User: The target is an AraC family transcriptional regulator from Pseudomonadota.

Target sequence: MPSPSYARNAILPFPGGPIATVLGLLDDAGLALHSDREAACRSLTRAIALLRRDADFDSGDSRGGLAGWQVRRLSSYIDEHLDGAIRTRELAALLTLSVSHFTRAFKQAFGSPPLLYVARRRIEAAREMMLASDESLTRIAHVHGFCDQSHFSRTFLRETGITPQAWRRLHRSG

Starting minibinder: MSRRRRSDDEEEIILREIIEVLELIIRNLRKIRRRARRNGGRLSRRDRRILKILARLVAAVIALIRRYLA

The two are predicted to dock like this:
């Protein structure tokens, strides 16, 4: 097993790291702008991803126990899989962490345990569907990974402060 | 697209504006990198907010390219 020295080397300042990469990508985009605009857009899209990664975490890499890229990878995976099972082991495996280390780091980074965070994300997605359609609350619950409407309603009340029925009534549109 | 306003002159104006925005972003990134080097590689809260603003500016550049130059 490599010694802890690899982790300390990864913590060292990154003066030529992500920001330097973004600078190179912006230079590449400027050079391509007149001749290959799709290449310019590809370089700029990569620059956005890196800028957002750096903006979301402290330069010390670990604020709340997870690096910015780890937070983004978890968020993307969770959002892509809200309609099905999400297991803590799967989330930990995305980051190559033990389940115990992951759970602690996740709580520090996201402010809640992993499965509570997933429930919160499901409620947010359900609200979008409630705004966009007249689907039954039973179907909305099933589509967003809740086992039944009762669990959905309790979670919705906890996260928003009102029942799903009341919330939909308040947002009834013409 | 909208009114066939993509003459060579109009395209050149848009390209010049894009380059100026890219240069502004580059200048700010260089400043942030210098400050991070002085702070042990760590970004301040203010500089992290500036990075979010810069990301939005890059997204706006992509939108300009796709809307007016594609």
């Amino acid at each position: 097993m490599p010694s802890p020295s690899y982790a300390r080397n990864a913590i060292l300042p990154f003066p030529g790291g992500p920001i330097a990469t973004v600078l190179g990508l912006l230079d590449d985009a400027g050079l391509a702008l007149h001749s290959d605009r799709e290449a310019a857009c590809r370089s700029l899209t990569r620059a956005i991803a890196l800028l957002r990664r750096d903006a979301d975490f402290d330069s010390g890499d670990s604020r709340g126990g997870l690096a910015g890229w780890q937070v983004r990878r978890l968020s993307s995976y969770i959002d892509e899989h809200l309609d099905g099972a999400i297991r803590t082991r799967e989330l930990a495996a995305l980051l190559t962490l033990s389940v115990s280390h992951f759970t602690r780091a996740f709580k520090q980074a996201f402010g809640s345990p992993p499965l509570l965070y997933v429930a919160r994300r499901r409620i947010e997605a359900a609200r979008e569907m409630m705004l966009a359609s007249d689907e039954s609350l039973t179907r909305i619950a099933h589509v967003h990974g809740f086992c039944d409407q009762s669990h959905f309603s309790r979670t919705f009340l906890r996260e928003t402060g009102i029942t799903p029925q009341a919330w939909r009534r308040l947002h009834r549109s013409g | 697209m909208s009114r066939r306003r993509r003459s060579d002159d109009e395209e050149e104006i848009i390209l010049r504006e894009i380059i100026e925005v890219l240069e502004l972003i580059i200048r700010n990134l260089r400043k942030i990198r210098r400050r991070a080097r002085r702070n042990g590689g760590r970004l301040s809260r203010r500089d992290r907010r500036i990075l979010k603003i810069l990301a939005r500016l890059v997204a706006a550049v992509i939108a300009l390219i796709r809307r007016y130059l594609a």

Advisor: Every structure and outcome here is a computed prediction, not a laboratory measurement.

User: True or false: compared with the starting design, E11D, L29R and A55E change predicted binding very little.

Advisor: False; predicted binding deteriorates sharply, and no reliable pose emerges. Originally, binder Glu11 pairs with target Arg37, binder Leu29 rests on target Ile19, Val22 and Leu23, and binder Ala55 meets target Leu51. Pushing charges into those hydrophobic sites is a likely cause.

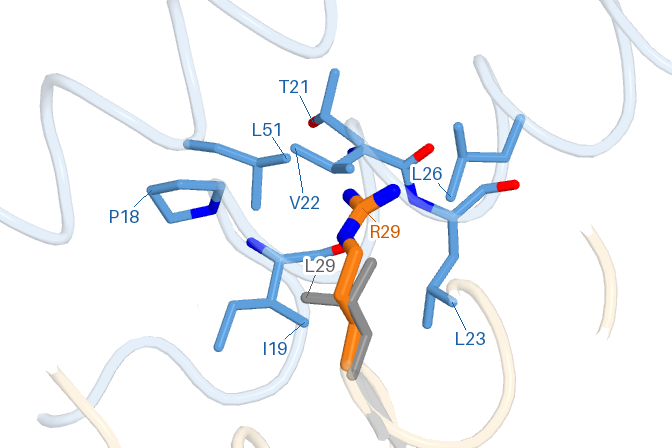
L29R near target Ile19, Val22 and Leu23, with the old side chain gray, the new one orange and target residues blue. Dashes in these pictures mark polar contacts in a single prediction; only those that persist from model to model count as bonds in the text.

User: Tell me what A59G with L69M does to affinity.

Advisor: It lowers predicted affinity greatly, which the contacts don't explain. Binder position 59 still grazes target Ile48, and Met69 keeps leucine's packing and backbone hydrogen bond with target Arg37. Glycine may destabilize the binder's second helix.

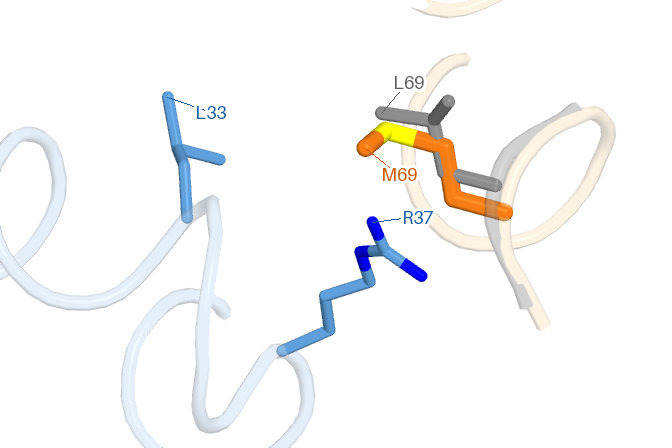
L69M beside target Leu33 and Arg37.

User: Would L54M, I65P and L69Q be considered affinity-maturing?

Advisor: No, predicted affinity erodes severely, leaving no dependable pose. In the starting binder, Leu54 only brushes target Leu51, while Ile65 lies against target Leu33, Arg37 and Cys41, with binder Leu69 also on that arginine. Proline probably disrupts the helix carrying these contacts, though it isn't tested alone.

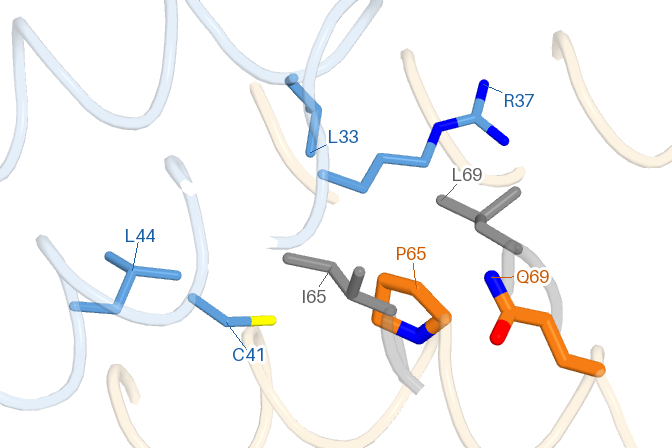
I65P and L69Q near target Leu33, Arg37 and Cys41.

User: True or false: E11D with R33Q changes binding very little.

Advisor: True, as predicted, so the starting design remains the running best. Binder Gln33 leans on target Ile19 just as arginine does. The shorter binder Asp11 loses the salt bridge to target Arg37, at little apparent cost.

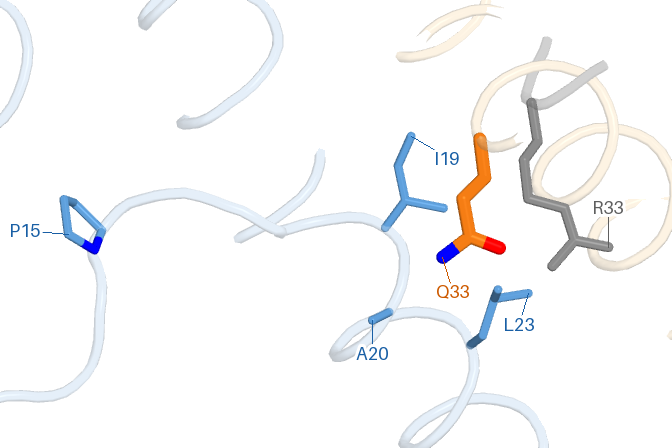
R33Q beside target Ile19 and Leu23.

User: What do I26K and R37F do to affinity?

Advisor: They raise predicted affinity, and both carry forward in the new running best. Binder Lys26 keeps isoleucine's contacts with target Leu23 and Leu26 and adds a salt bridge to target Asp27. Lysine suits the edge of a hydrophobic patch, being a hydrocarbon chain with a charged tip. At binder position 37, phenylalanine reaches target Phe14, where arginine has no lasting contact. The pose also shifts, so neither swap can take sole credit.

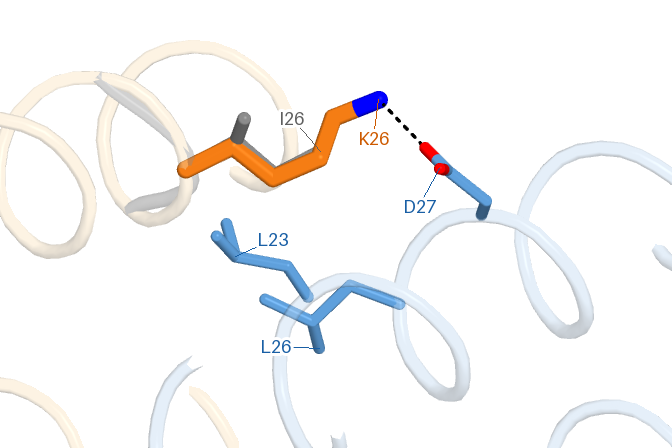
I26K beside target Leu23, Leu26 and Asp27.

User: Would L22E, R33K and L43T mature affinity?

Advisor: No, they erode predicted affinity. Binder Lys33 stays on target Ile19, but Thr43 loses leucine's faint contacts, and binder Phe37 leaves target Phe14. Binder Glu22 puts a charge where leucine skims target Leu26 and Leu44, plausibly a poor fit.

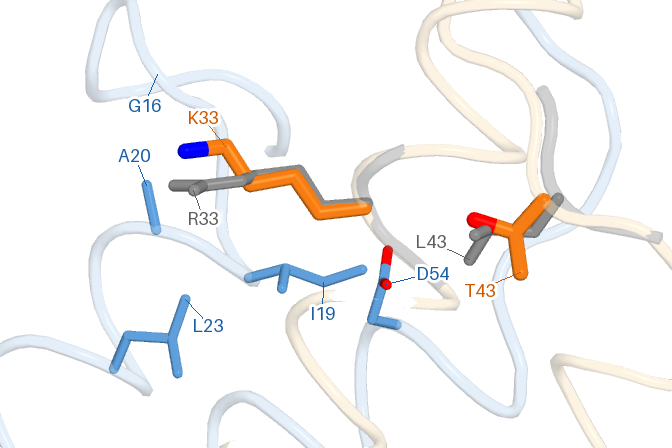
R33K and L43T near target Ile19, Leu23 and Asp54.

User: True or false: compared with the running best, R42Q, I65W and R66F change binding very little.

Advisor: False; modelled binding deteriorates sharply. Binder Trp65 keeps target Leu33 and Arg37 but gives up Cys41, which binder Phe66 now covers. Binder Gln42 loses arginine's light touch on target Asp58, and the contact with target Phe14 goes too. Tryptophan may be too bulky for isoleucine's site.

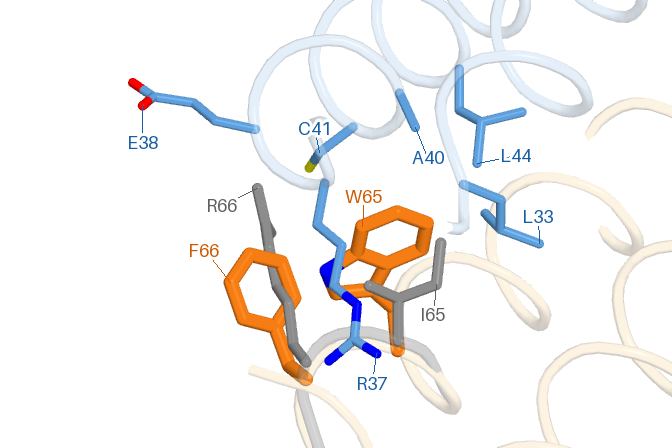
I65W and R66F near target Leu33, Arg37 and Cys41.

User: Tell me how F37A, A55V and I65Q affect affinity.

Advisor: They lower predicted affinity greatly. Binder Ala37 cannot reach target Phe14. Binder Val55 spreads from target Leu51 onto Ile48 and Arg52, and binder Gln65 trades packing on target Arg37 for a hydrogen bond to its backbone. Yet binder Val58 leaves target Leu44, and binder Ile62 leaves target Thr45, suggesting the second helix sits less snugly.

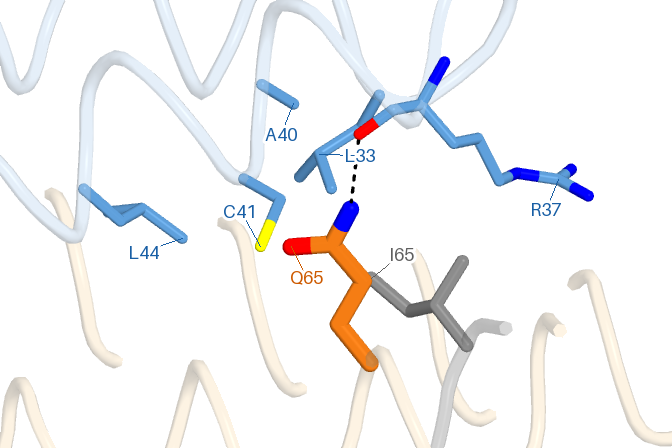
I65Q beside target Leu33, Arg37 and Cys41.

User: Is E11A with A36G an affinity-maturing change?

Advisor: No, computed affinity erodes. Binder Ala11 cannot pair with target Arg37, while binder position 36 has no persistent contact either way. Since the design with E11D tolerates losing that salt bridge, glycine loosening the first helix may matter more.

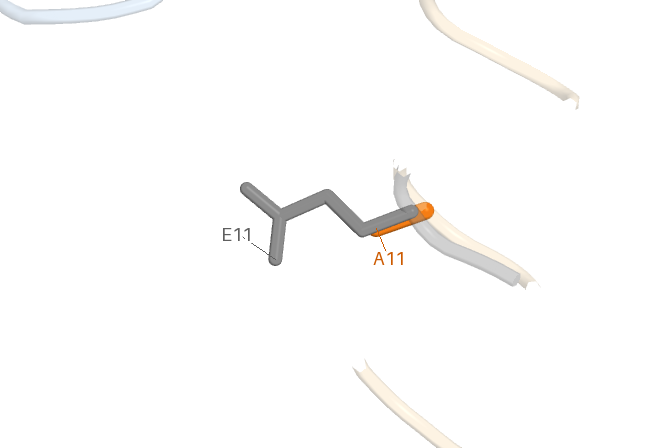
E11A, with no target residue close enough to draw.

User: True or false: L43N with I62V changes binding very little.

Advisor: True in the prediction, and the running best stands. Binder Val62 holds target Leu44 but loses Thr45, and binder Asn43 retains only a graze of target Ile19. The contact with target Phe14 also disappears, so it seems dispensable.

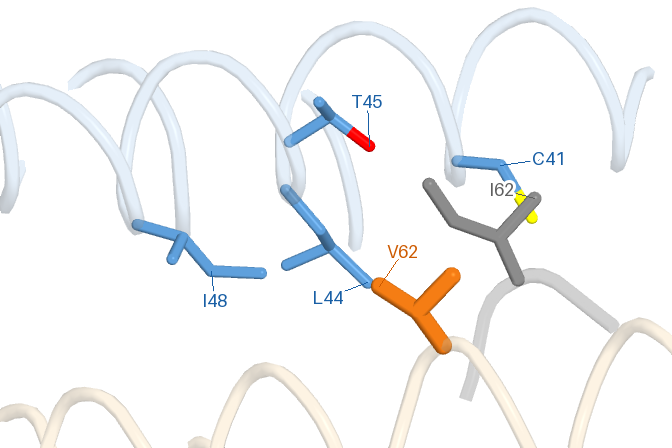
I62V beside target Leu44 and Thr45.

User: What happens to affinity with L22K, A36E and L51V?

Advisor: It is predicted to fall. The pose shifts, with binder Lys22 pressing more firmly than leucine on target Leu26 and Gly30, and binder Val51 moving from target Asp54 to Leu51 and Ala55. Binder Lys52 gains a salt bridge to target Asp56, but target Leu33 and Phe14 lose packing. Binder Glu36, at a previously idle position, approaches target Asp54 and probably repels it.

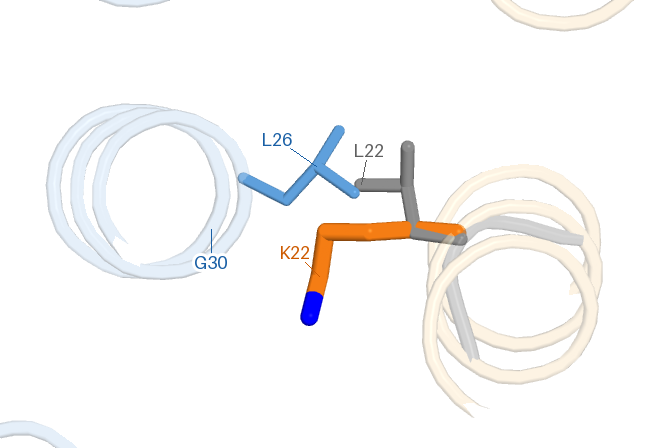
L22K beside target Leu26 and Gly30.

User: Would K26V with L43Y count as affinity-maturing?

Advisor: No, predicted affinity erodes. Binder Tyr43 improves on leucine's faint contacts, packing against target Ile19 and Asp54 and hydrogen bonding to the latter. Binder Val26 stays on target Leu23 and Leu26 but cannot pair with Asp27, and binder Arg48 loses a salt bridge to target Asp58. The lost charge pairs probably outweigh the gains.

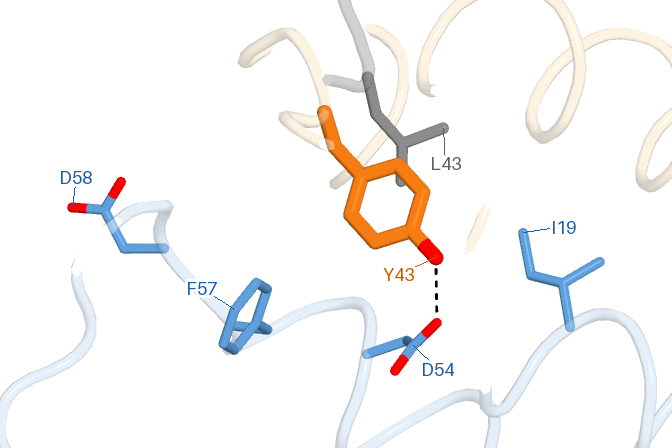
L43Y near target Ile19, Asp54 and Asp58.

User: True or false: E12D, L15E and L29T change binding very little.

Advisor: False; predicted binding deteriorates. Binder Asp12 loses a slight contact with target His34. Binder Glu15 keeps leucine's packing on target Leu33 and adds a hydrogen bond to His34 and a salt bridge to Arg37. But binder Thr29 holds only target Leu23, letting go of Ile19 and Val22, which may be the main cost.

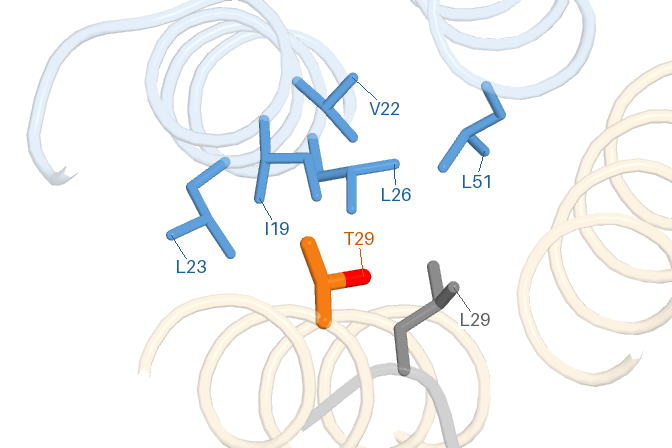
L29T near target Ile19, Val22 and Leu23.

User: Tell me what L15E, A36R and V58L do to affinity.

Advisor: They raise predicted affinity, and all three join the running best. Binder Glu15 again adds target His34 and Arg37 to its contact with Leu33. Binder Arg36 forms a salt bridge with target Asp54, which alanine cannot. Binder Leu58 keeps target Ile48 and exchanges Leu44 for Leu26. In the shifted pose, binder Lys52 pairs with target Asp56, while binder Phe37 leaves target Phe14. Better charge matching probably helps, though no swap is isolated.

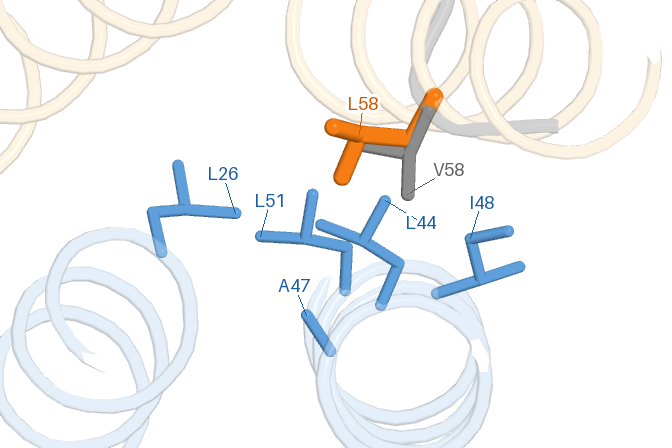
V58L among target Leu26, Leu44 and Ile48.

User: Would R4G with K52R be considered affinity-maturing?

Advisor: No, predicted affinity stays flat. Binder position 4 has no stable contact before or after. Binder Arg52 keeps lysine's contacts with target Ala55 and Asp56 and adds a hydrogen bond to the alanine's backbone. Either positive residue seems adequate.

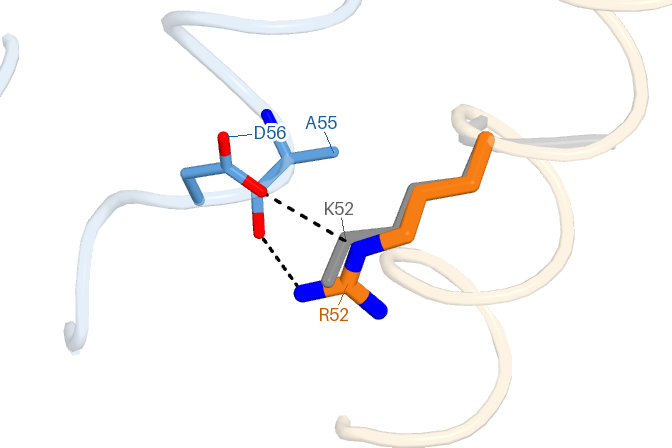
K52R beside target Ala55 and Asp56.

User: True or false: S7T, E10D and I19L change binding very little.

Advisor: True, according to the prediction. Binder positions 7 and 10 stay clear of the target. Binder Leu19 preserves isoleucine's hydrophobic contact with target Leu33 and adds Gly30.

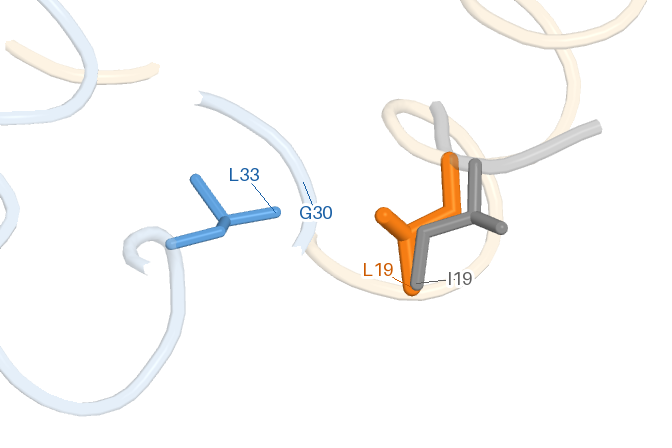
I19L beside target Gly30 and Leu33.

User: What does L22F with K52R do to affinity?

Advisor: It leaves predicted affinity about the same. Binder Phe22 settles onto target Leu26, Ala29, Gly30 and Leu44, a surface leucine only skims, and binder Arg52 repeats its earlier contacts. Binder Tyr68 slips off target Arg37, perhaps offsetting the gain.

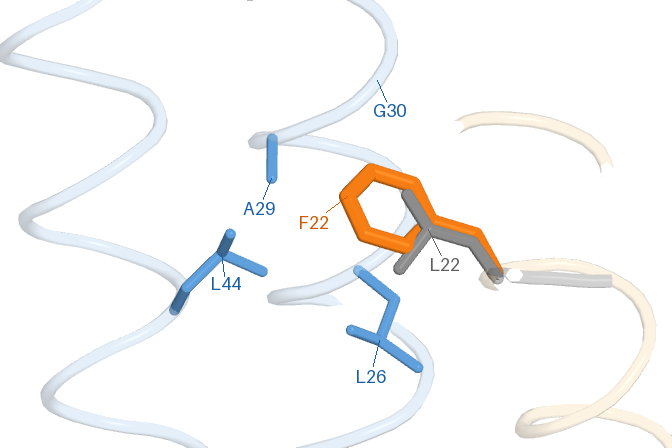
L22F near target Leu26, Ala29, Gly30 and Leu44.

User: Would L22F with G40R mature affinity?

Advisor: No, modelled affinity stays flat. Binder Phe22 covers the same surface, and binder Arg40, like glycine, finds no lasting partner. Target Asp58 gains contacts with binder Arg36, Leu43 and Arg48, but binder Tyr68 again leaves target Arg37.

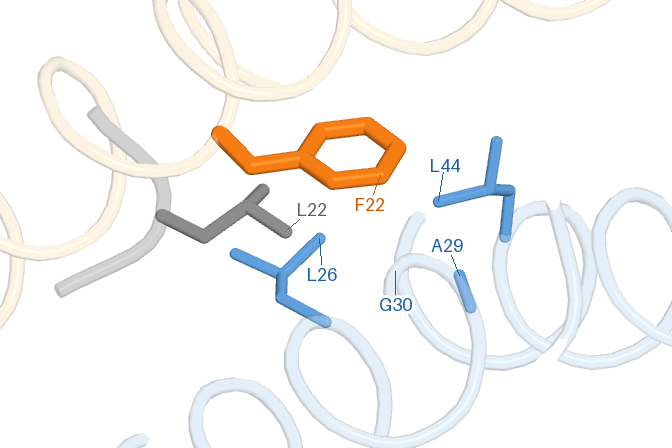
L22F against target Leu26, Gly30 and Leu44.

User: Which design is best overall?

Advisor: The one carrying L15E, I26K, A36R, R37F and V58L. It is predicted to bind far better than the start, with a confidently modelled interface.

Final sequence: MSRRRRSDDEEEIIEREIIEVLELIKRNLRKIRRRRFRNGGRLSRRDRRILKILARLLAAVIALIRRYLA

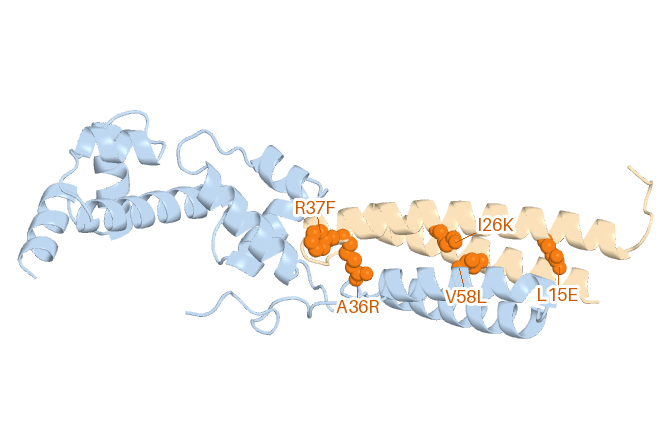
The final complex, with the target pale blue, the binder pale orange and side chains that differ from the start as orange spheres.

User: What does this target want from a binder?

Advisor: The predictions favor two intact helices laying aliphatic side chains on its hydrophobic face. Binder Leu29 covers target Ile19, Val22 and Leu23, and binder Ile18, Ile19 and Ile65 meet target Leu33. Binder Leu58 reaches target Leu26 and Ile48, binder Ile62 sits on target Leu44, and the small binder Ala55 faces target Leu51.

Around that core, they favor complementary charges: binder Glu15 by target His34 and Arg37, binder Lys26 by target Asp27, binder Arg36 by target Asp54, and lysine or arginine at binder position 52 by target Asp56.

Since the swaps come in groups, the cautions are inferences. The predictions disfavor glycine or proline within the helices, polar residues at binder position 29, bulky or polar replacements for binder Ile65, charges at binder position 22, and an acid facing target Asp54.